The target was a SIP domain-containing protein from Alphaproteobacteria. Its binding site combined a nonpolar patch, formed by strand, loop and helix residues, with charged and polar side chains.

Target sequence: MSEGDTCQFFGLRRSLDLTDLGAPIVLFGDETSFGLAAALRDSLQAGGALHLFETTDIAESRPVLDSIGLGEARLIARNADHTHLATAESELLRLGANGAQFVLTGKASSIQRVGRALKTAGVASSRIRAKAYWAPGKTGLD

Starting nanobody (VHH) sequence: QVQLQESGGGLVQPGGSLRLSCAASGTTFSLINMGWYRQAPGKERELVASITSRGRTKYAESVEGRFTISRDNVKNTLYLQMNSLKPEDTAMYYCRDEFYGSWGQGTQVTVSS

Here is the predicted structure of the unmutated complex.
Amino acid sequence: MSEGDTCQFFGLRRSLDLTDLGAPIVLFGDETSFGLAAALRDSLQAGGALHLFETTDIAESRPVLDSIGLGEARLIARNADHTHLATAESELLRLGANGAQFVLTGKASSIQRVGRALKTAGVASSRIRAKAYWAPGKTGLD
Amino acid sequence: QVQLQESGGGLVQPGGSLRLSCAASGTTFSLINMGWYRQAPGKERELVASITSRGRTKYAESVEGRFTISRDNVKNTLYLQMNSLKPEDTAMYYCRDEFYGSWGQGTQVTVSS
């Protein structure tokens, strides 16, 4: 929330239930998801975890991720027309075709788009957990 | 389901070199981390080298400076260049998909005079 736009932050992240997820797991999110990603890496028993984040500034986010042990996370630069999400969708769909499970967090509209793409491609709802952390403020108030 | 097939093993004299290849099927190779493991008779399988999707490498102490792991994301192939081979490098070598947990069938490397 660094511009004149308002954003809504949803409540605490504690309500996301991950107890029934097994490896391999893909976490999709953004800067608001870094804490969850670190917690999941530390708490998961099974092998593979892969992190994919949309981020406003890759050069700014990479050092933060390095400092918390997530320097190998896949980063996609966010752009104003949201076309970066096509790349995220393509990668997530390929991972889903081979049985990965998904945790979708961060921006509400990104989660909706990615989640819909996964479901349309046949990923069962039981393989997807989603929790929106924020949404842009009121449309047209800028 | 990633299928993995190793090749390039064989019999070589001490001090020699071999290059192992691991062909991967599927569309996810460029997104995942990969590793080479080995198992000598009567021993547990051990990590030899790993490479992340971003290209960061890690080596077992016993092979560092002699072995080089690399990947070709166009050919979906993982490589292990093994130089200055020693008899203790004799083992079955396996590639592994570190995200989905799949193993190849292995390729035998024997270092003997």

All structures and effects described here were predicted by a model, and none was tested in the laboratory. Numbering is sequential along each chain, not by an antibody scheme.

At the outset, the binder's CDR1 lay against the target helix bearing Glu91, Arg94, Leu95 and Asn98, while CDR2 met target loop residue Glu72. CDR3 covered the nonpolar patch around target Pro24, Val26 and Leu50.

## Round 1: positions 27 and 100

The pair p.Thr27Lys/p.Tyr100Ser likely made the nanobody a looser binder than the starting design. In CDR1, Lys27 kept the backbone hydrogen bond to target Arg94 but no longer packed against it. In CDR3, serine gave up tyrosine's contacts with target Pro24, Leu95 and Asn98, and neighbouring Phe99 lost some packing. Losing the ring plausibly mattered, but the swaps were not separated.

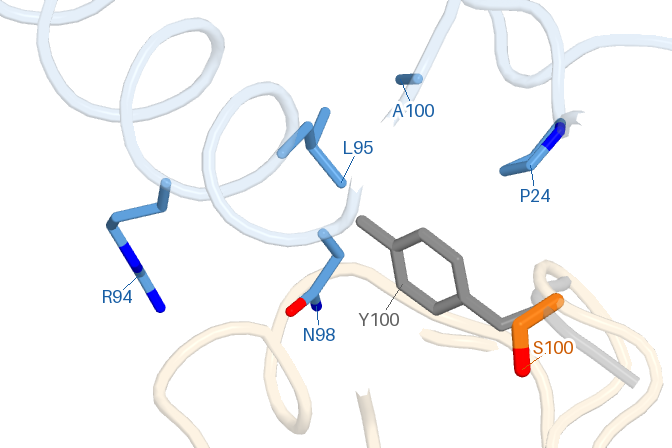
The p.Tyr100Ser swap, old side chain gray and new orange, with target residues including Pro24, Leu95 and Asn98 in blue. These views use one predicted model apiece and draw its polar contacts as dashes; a bond that most other predictions lack is treated as absent in the text.

## Round 2: position 99

With p.Phe99Trp, binding would probably be severely compromised. Phenylalanine had nestled among target Pro24, Ile25, Val26, Leu50 and their neighbours, whereas the variant could not be placed reliably. The larger indole may not have fitted this patch.

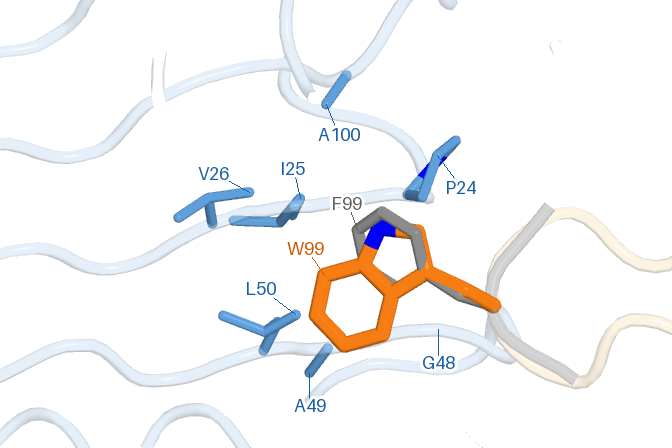
The p.Phe99Trp variant laid onto the earlier pose, near target Pro24, Val26 and Leu50.

## Round 3: position 52

According to the prediction, p.Thr52Ile made the binder far worse at holding the target. Thr52 in CDR2 had touched and hydrogen-bonded to target Glu72, and no dependable binding arrangement emerged without it. Isoleucine is similarly branched but lacks the hydroxyl, which suggested that the carboxylate needed a polar partner.

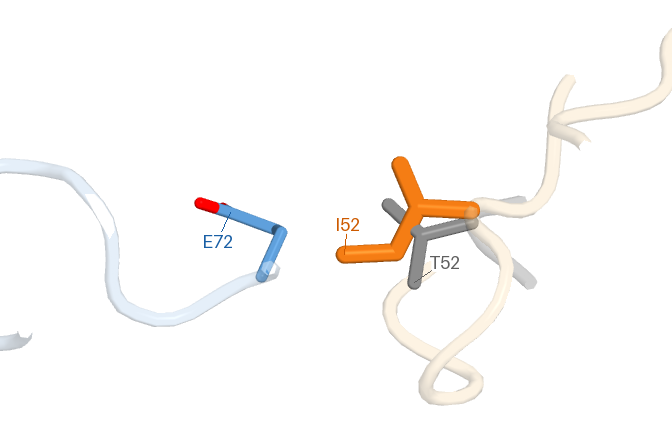
The p.Thr52Ile swap with target Glu72.

## Round 4: position 31

For p.Leu31Val, the computed consequence was weaker binding. This CDR1 leucine had reached target Glu91 and Leu95; the shorter valine retained only Leu95. New polar contacts elsewhere apparently did not offset the lost reach and the loss of binder Thr27's hydrogen bond to target Arg94.

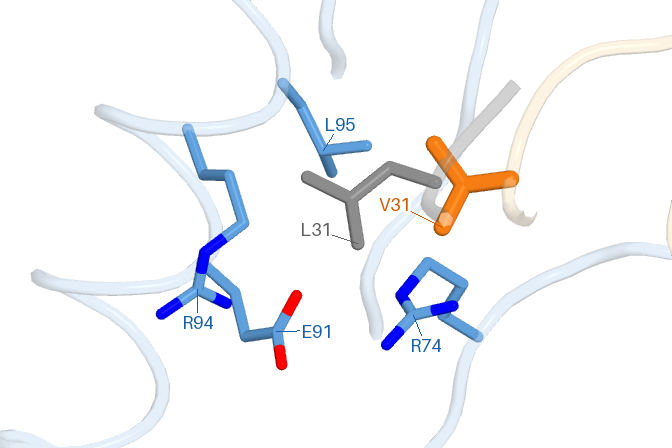
The p.Leu31Val swap with target Arg74, Glu91, Arg94 and Leu95.

## Round 5: position 27

The swap p.Thr27Tyr likely left the binder neither tighter nor looser. Tyrosine surrendered threonine's contacts with target Arg94 and merely grazed Asn98, while binder Arg54 gained a backbone hydrogen bond to target Glu72. The lost contacts seemed dispensable or compensated.

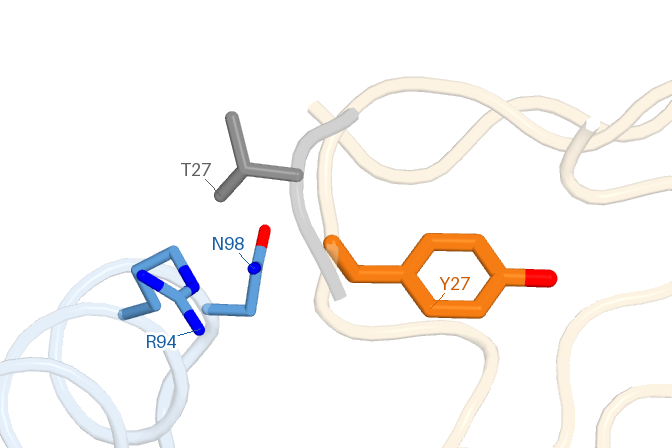
The p.Thr27Tyr swap with target Arg94 and Asn98.

## Round 6: position 100

With p.Tyr100Leu, binding would probably be compromised. Leucine still lay against target Pro24 and Asn98 but could not reproduce tyrosine's hydrogen bond to the Leu95 backbone. Either the missing hydroxyl or the missing ring could have been responsible.

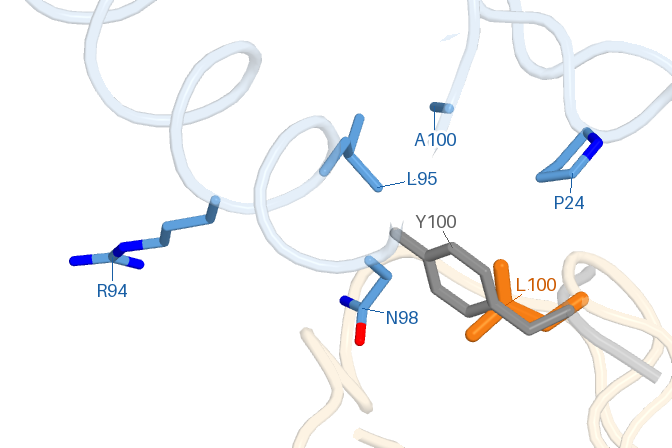
The p.Tyr100Leu swap with target Pro24, Leu95 and Asn98.

## Round 7: position 28

According to the prediction, p.Thr28Ile made the binder better at holding the target. This CDR1 position shifted from target Arg94 and Leu95 to Glu91 and Arg94, whose hydrocarbon stems may have suited a nonpolar neighbour. New hydrogen bonds also joined binder Gly26 to target Asn98, and binder Ser53 and Arg54 to target Glu72. This variant replaced the starting nanobody as the best design so far.

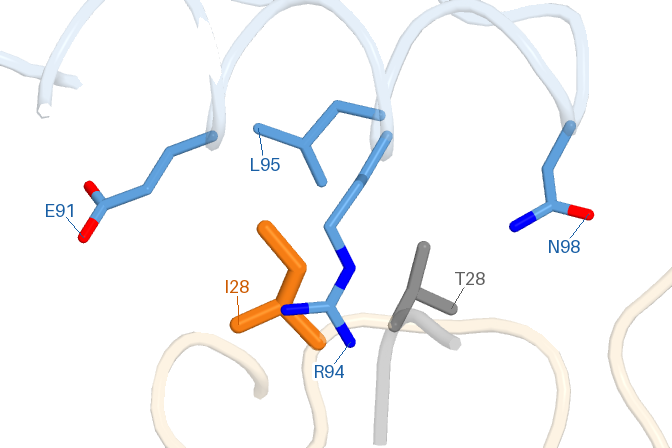
The p.Thr28Ile swap with target Glu91, Arg94 and Leu95.

## Round 8: position 52

For p.Thr52Ile, now alongside Ile28, the computed consequence was much weaker binding. Where threonine had bonded to target Glu72, isoleucine found no lasting partner, and the nanobody sat differently. This again implicated the hydroxyl.

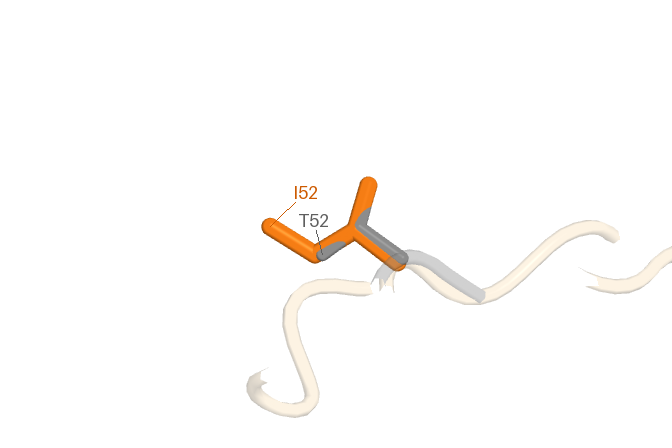
The p.Thr52Ile swap, with the old binder laid onto the new pose.

## Round 9: positions 28 and 31

The pair p.Ile28Val/p.Leu31Phe likely made the binder looser than the best design so far. Val28 kept target Arg94 and exchanged Glu91 for Leu95, while Phe31 added target Leu95 to leucine's contacts with Arg74 and Glu91. These contacts did not explain the decline or single out either swap.

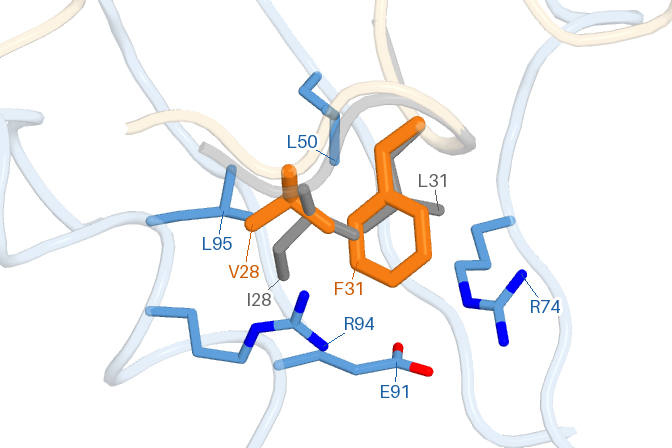
The p.Ile28Val/p.Leu31Phe swaps with target Arg74, Glu91, Arg94 and Leu95.

## Round 10: position 100

With p.Tyr100Phe, binding would probably be improved. Phenylalanine lost the hydrogen bond to the target Leu95 backbone but stayed against Pro24, Leu95 and Asn98, and took over target Ala100 from binder Phe99. Given the serine and leucine results, the ring appeared to be the useful part of tyrosine. Phe100 was carried forward with Ile28.

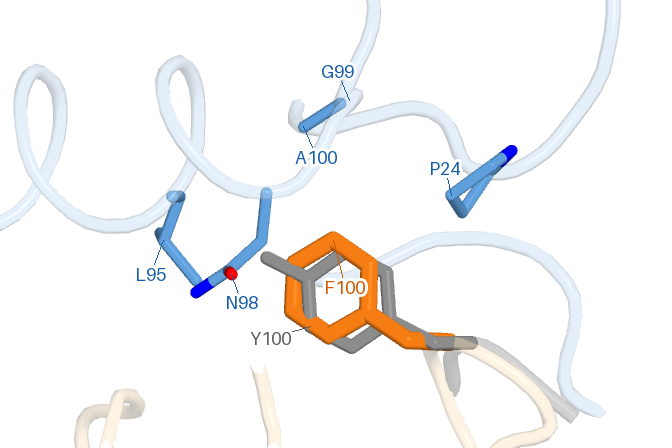
The p.Tyr100Phe swap with target Pro24, Leu95, Asn98 and Ala100.

## Round 11: position 28

According to the prediction, p.Ile28Val alone made the binder no better or worse at holding the target. Valine again kept target Arg94 and traded Glu91 for Leu95. Either branched nonpolar residue seemed to suit the helix, and Ile28 stayed.

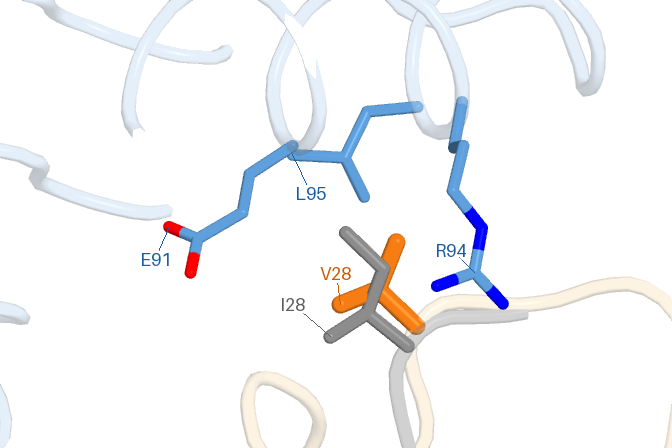
The p.Ile28Val swap with target Glu91, Arg94 and Leu95.

## Round 12: position 31

For p.Leu31Phe alone, the modelled consequence was poorer binding. Both side chains touched target Arg74 and Glu91, so the contacts offered no explanation. Since valine had also fared worse here, leucine's size and shape may have fitted best.

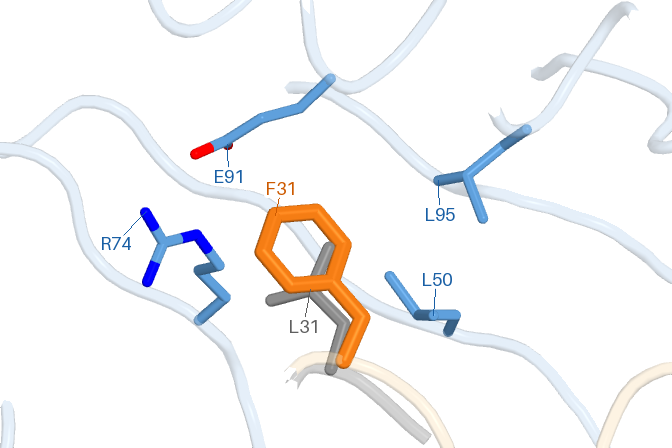
The p.Leu31Phe swap with target Leu50, Arg74, Glu91 and Leu95.

## Round 13: position 27

The swap p.Thr27Ser likely made the binder neither tighter nor looser, and was not kept. Serine preserved the backbone hydrogen bond to target Arg94 and added packing there, while binder Val2 and Gly26 lost contacts with target Asn98. Gains and losses may have cancelled.

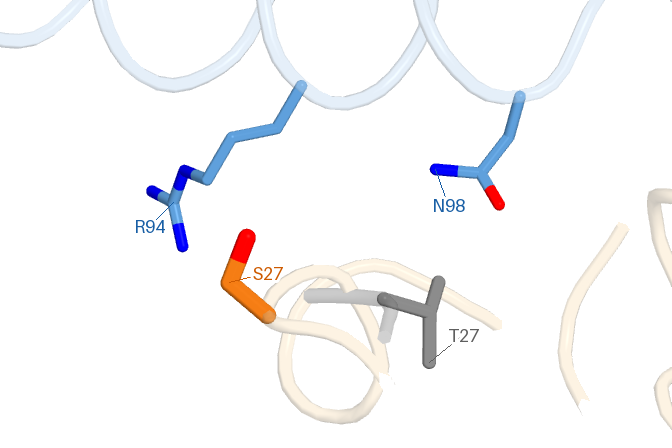
The p.Thr27Ser swap with target Arg94 and Asn98.

## Round 14: position 33

With p.Asn33Thr, binding would probably be about the same. Neither side chain engaged the target consistently, which fitted a position outside the interface. The binder retained Asn33.

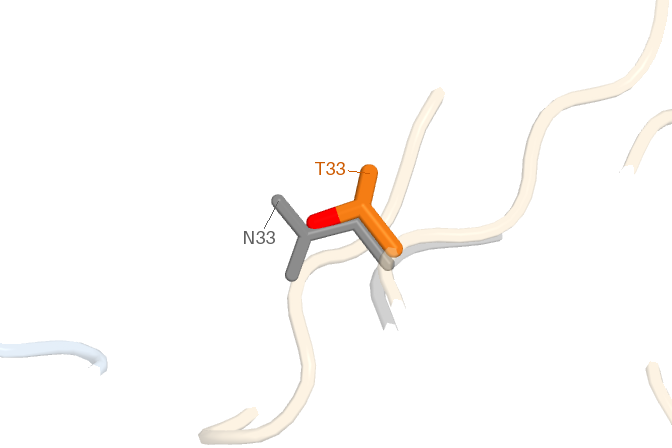
The p.Asn33Thr swap, with no target residue near enough to draw.

## Round 15: positions 28 and 32

According to the prediction, p.Ile28Val/p.Ile32Leu made the binder better at holding the target, and both swaps were kept. Val28 added target Leu95 while retaining Glu91 and Arg94; Leu32, like isoleucine, only brushed target Leu50. Binder Thr27 now hydrogen-bonded to target Asn98 instead of Arg94, and binder Arg56 gained a salt bridge to target Asp66. Because Val28 alone had been neutral, Leu32 or the combination presumably helped, perhaps by resettling CDR1.

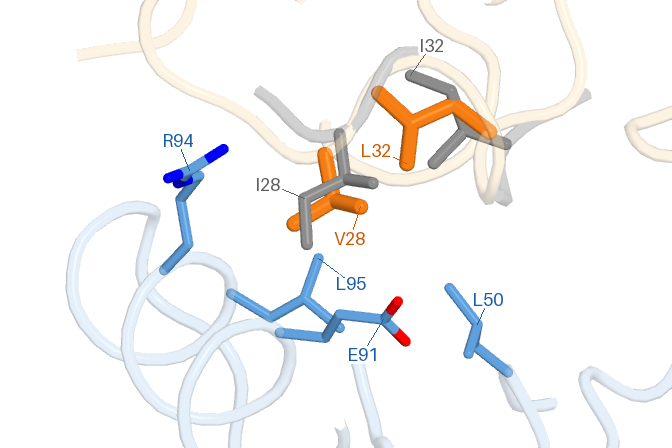
The p.Ile28Val/p.Ile32Leu swaps with target Leu50, Glu91, Arg94 and Leu95.

## The resulting design

The best design overall carried p.Thr28Val/p.Ile32Leu/p.Tyr100Phe and was predicted to bind far better than the starting nanobody, with a confidently modelled interface.

Final sequence: QVQLQESGGGLVQPGGSLRLSCAASGTVFSLLNMGWYRQAPGKERELVASITSRGRTKYAESVEGRFTISRDNVKNTLYLQMNSLKPEDTAMYYCRDEFFGSWGQGTQVTVSS

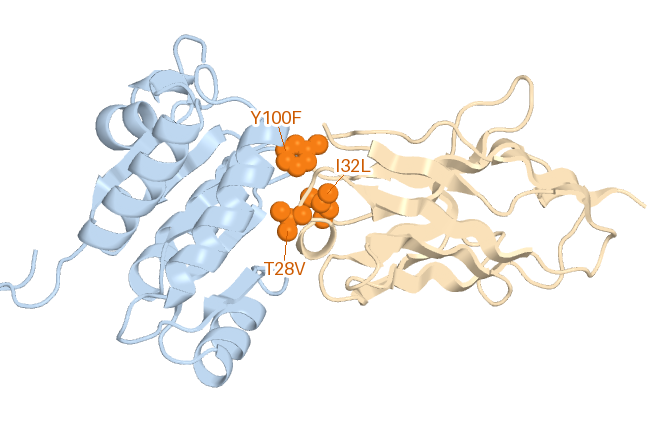
The final complex, target pale blue and binder pale orange, with side chains that differ from the start as orange spheres.

## What the target wanted

The predictions favored phenylalanines at binder positions 99 and 100, covering the target's nonpolar surface around Pro24, Leu50 and Leu95. In CDR2 they favored Thr52's hydroxyl facing target Glu72, accompanied by polar contacts from binder Ser53, Arg54 and Arg56, which were never varied. In CDR1 they favored isoleucine or valine at 28 and leucine at 31 against the target helix, with Val28 and Leu32 the best pairing tried.

Binder position 27 tolerated serine or tyrosine, and 33 tolerated threonine. The predictions argued against valine or phenylalanine at 31, against removing the ring at 100, and most strongly against tryptophan at 99 or isoleucine at 52.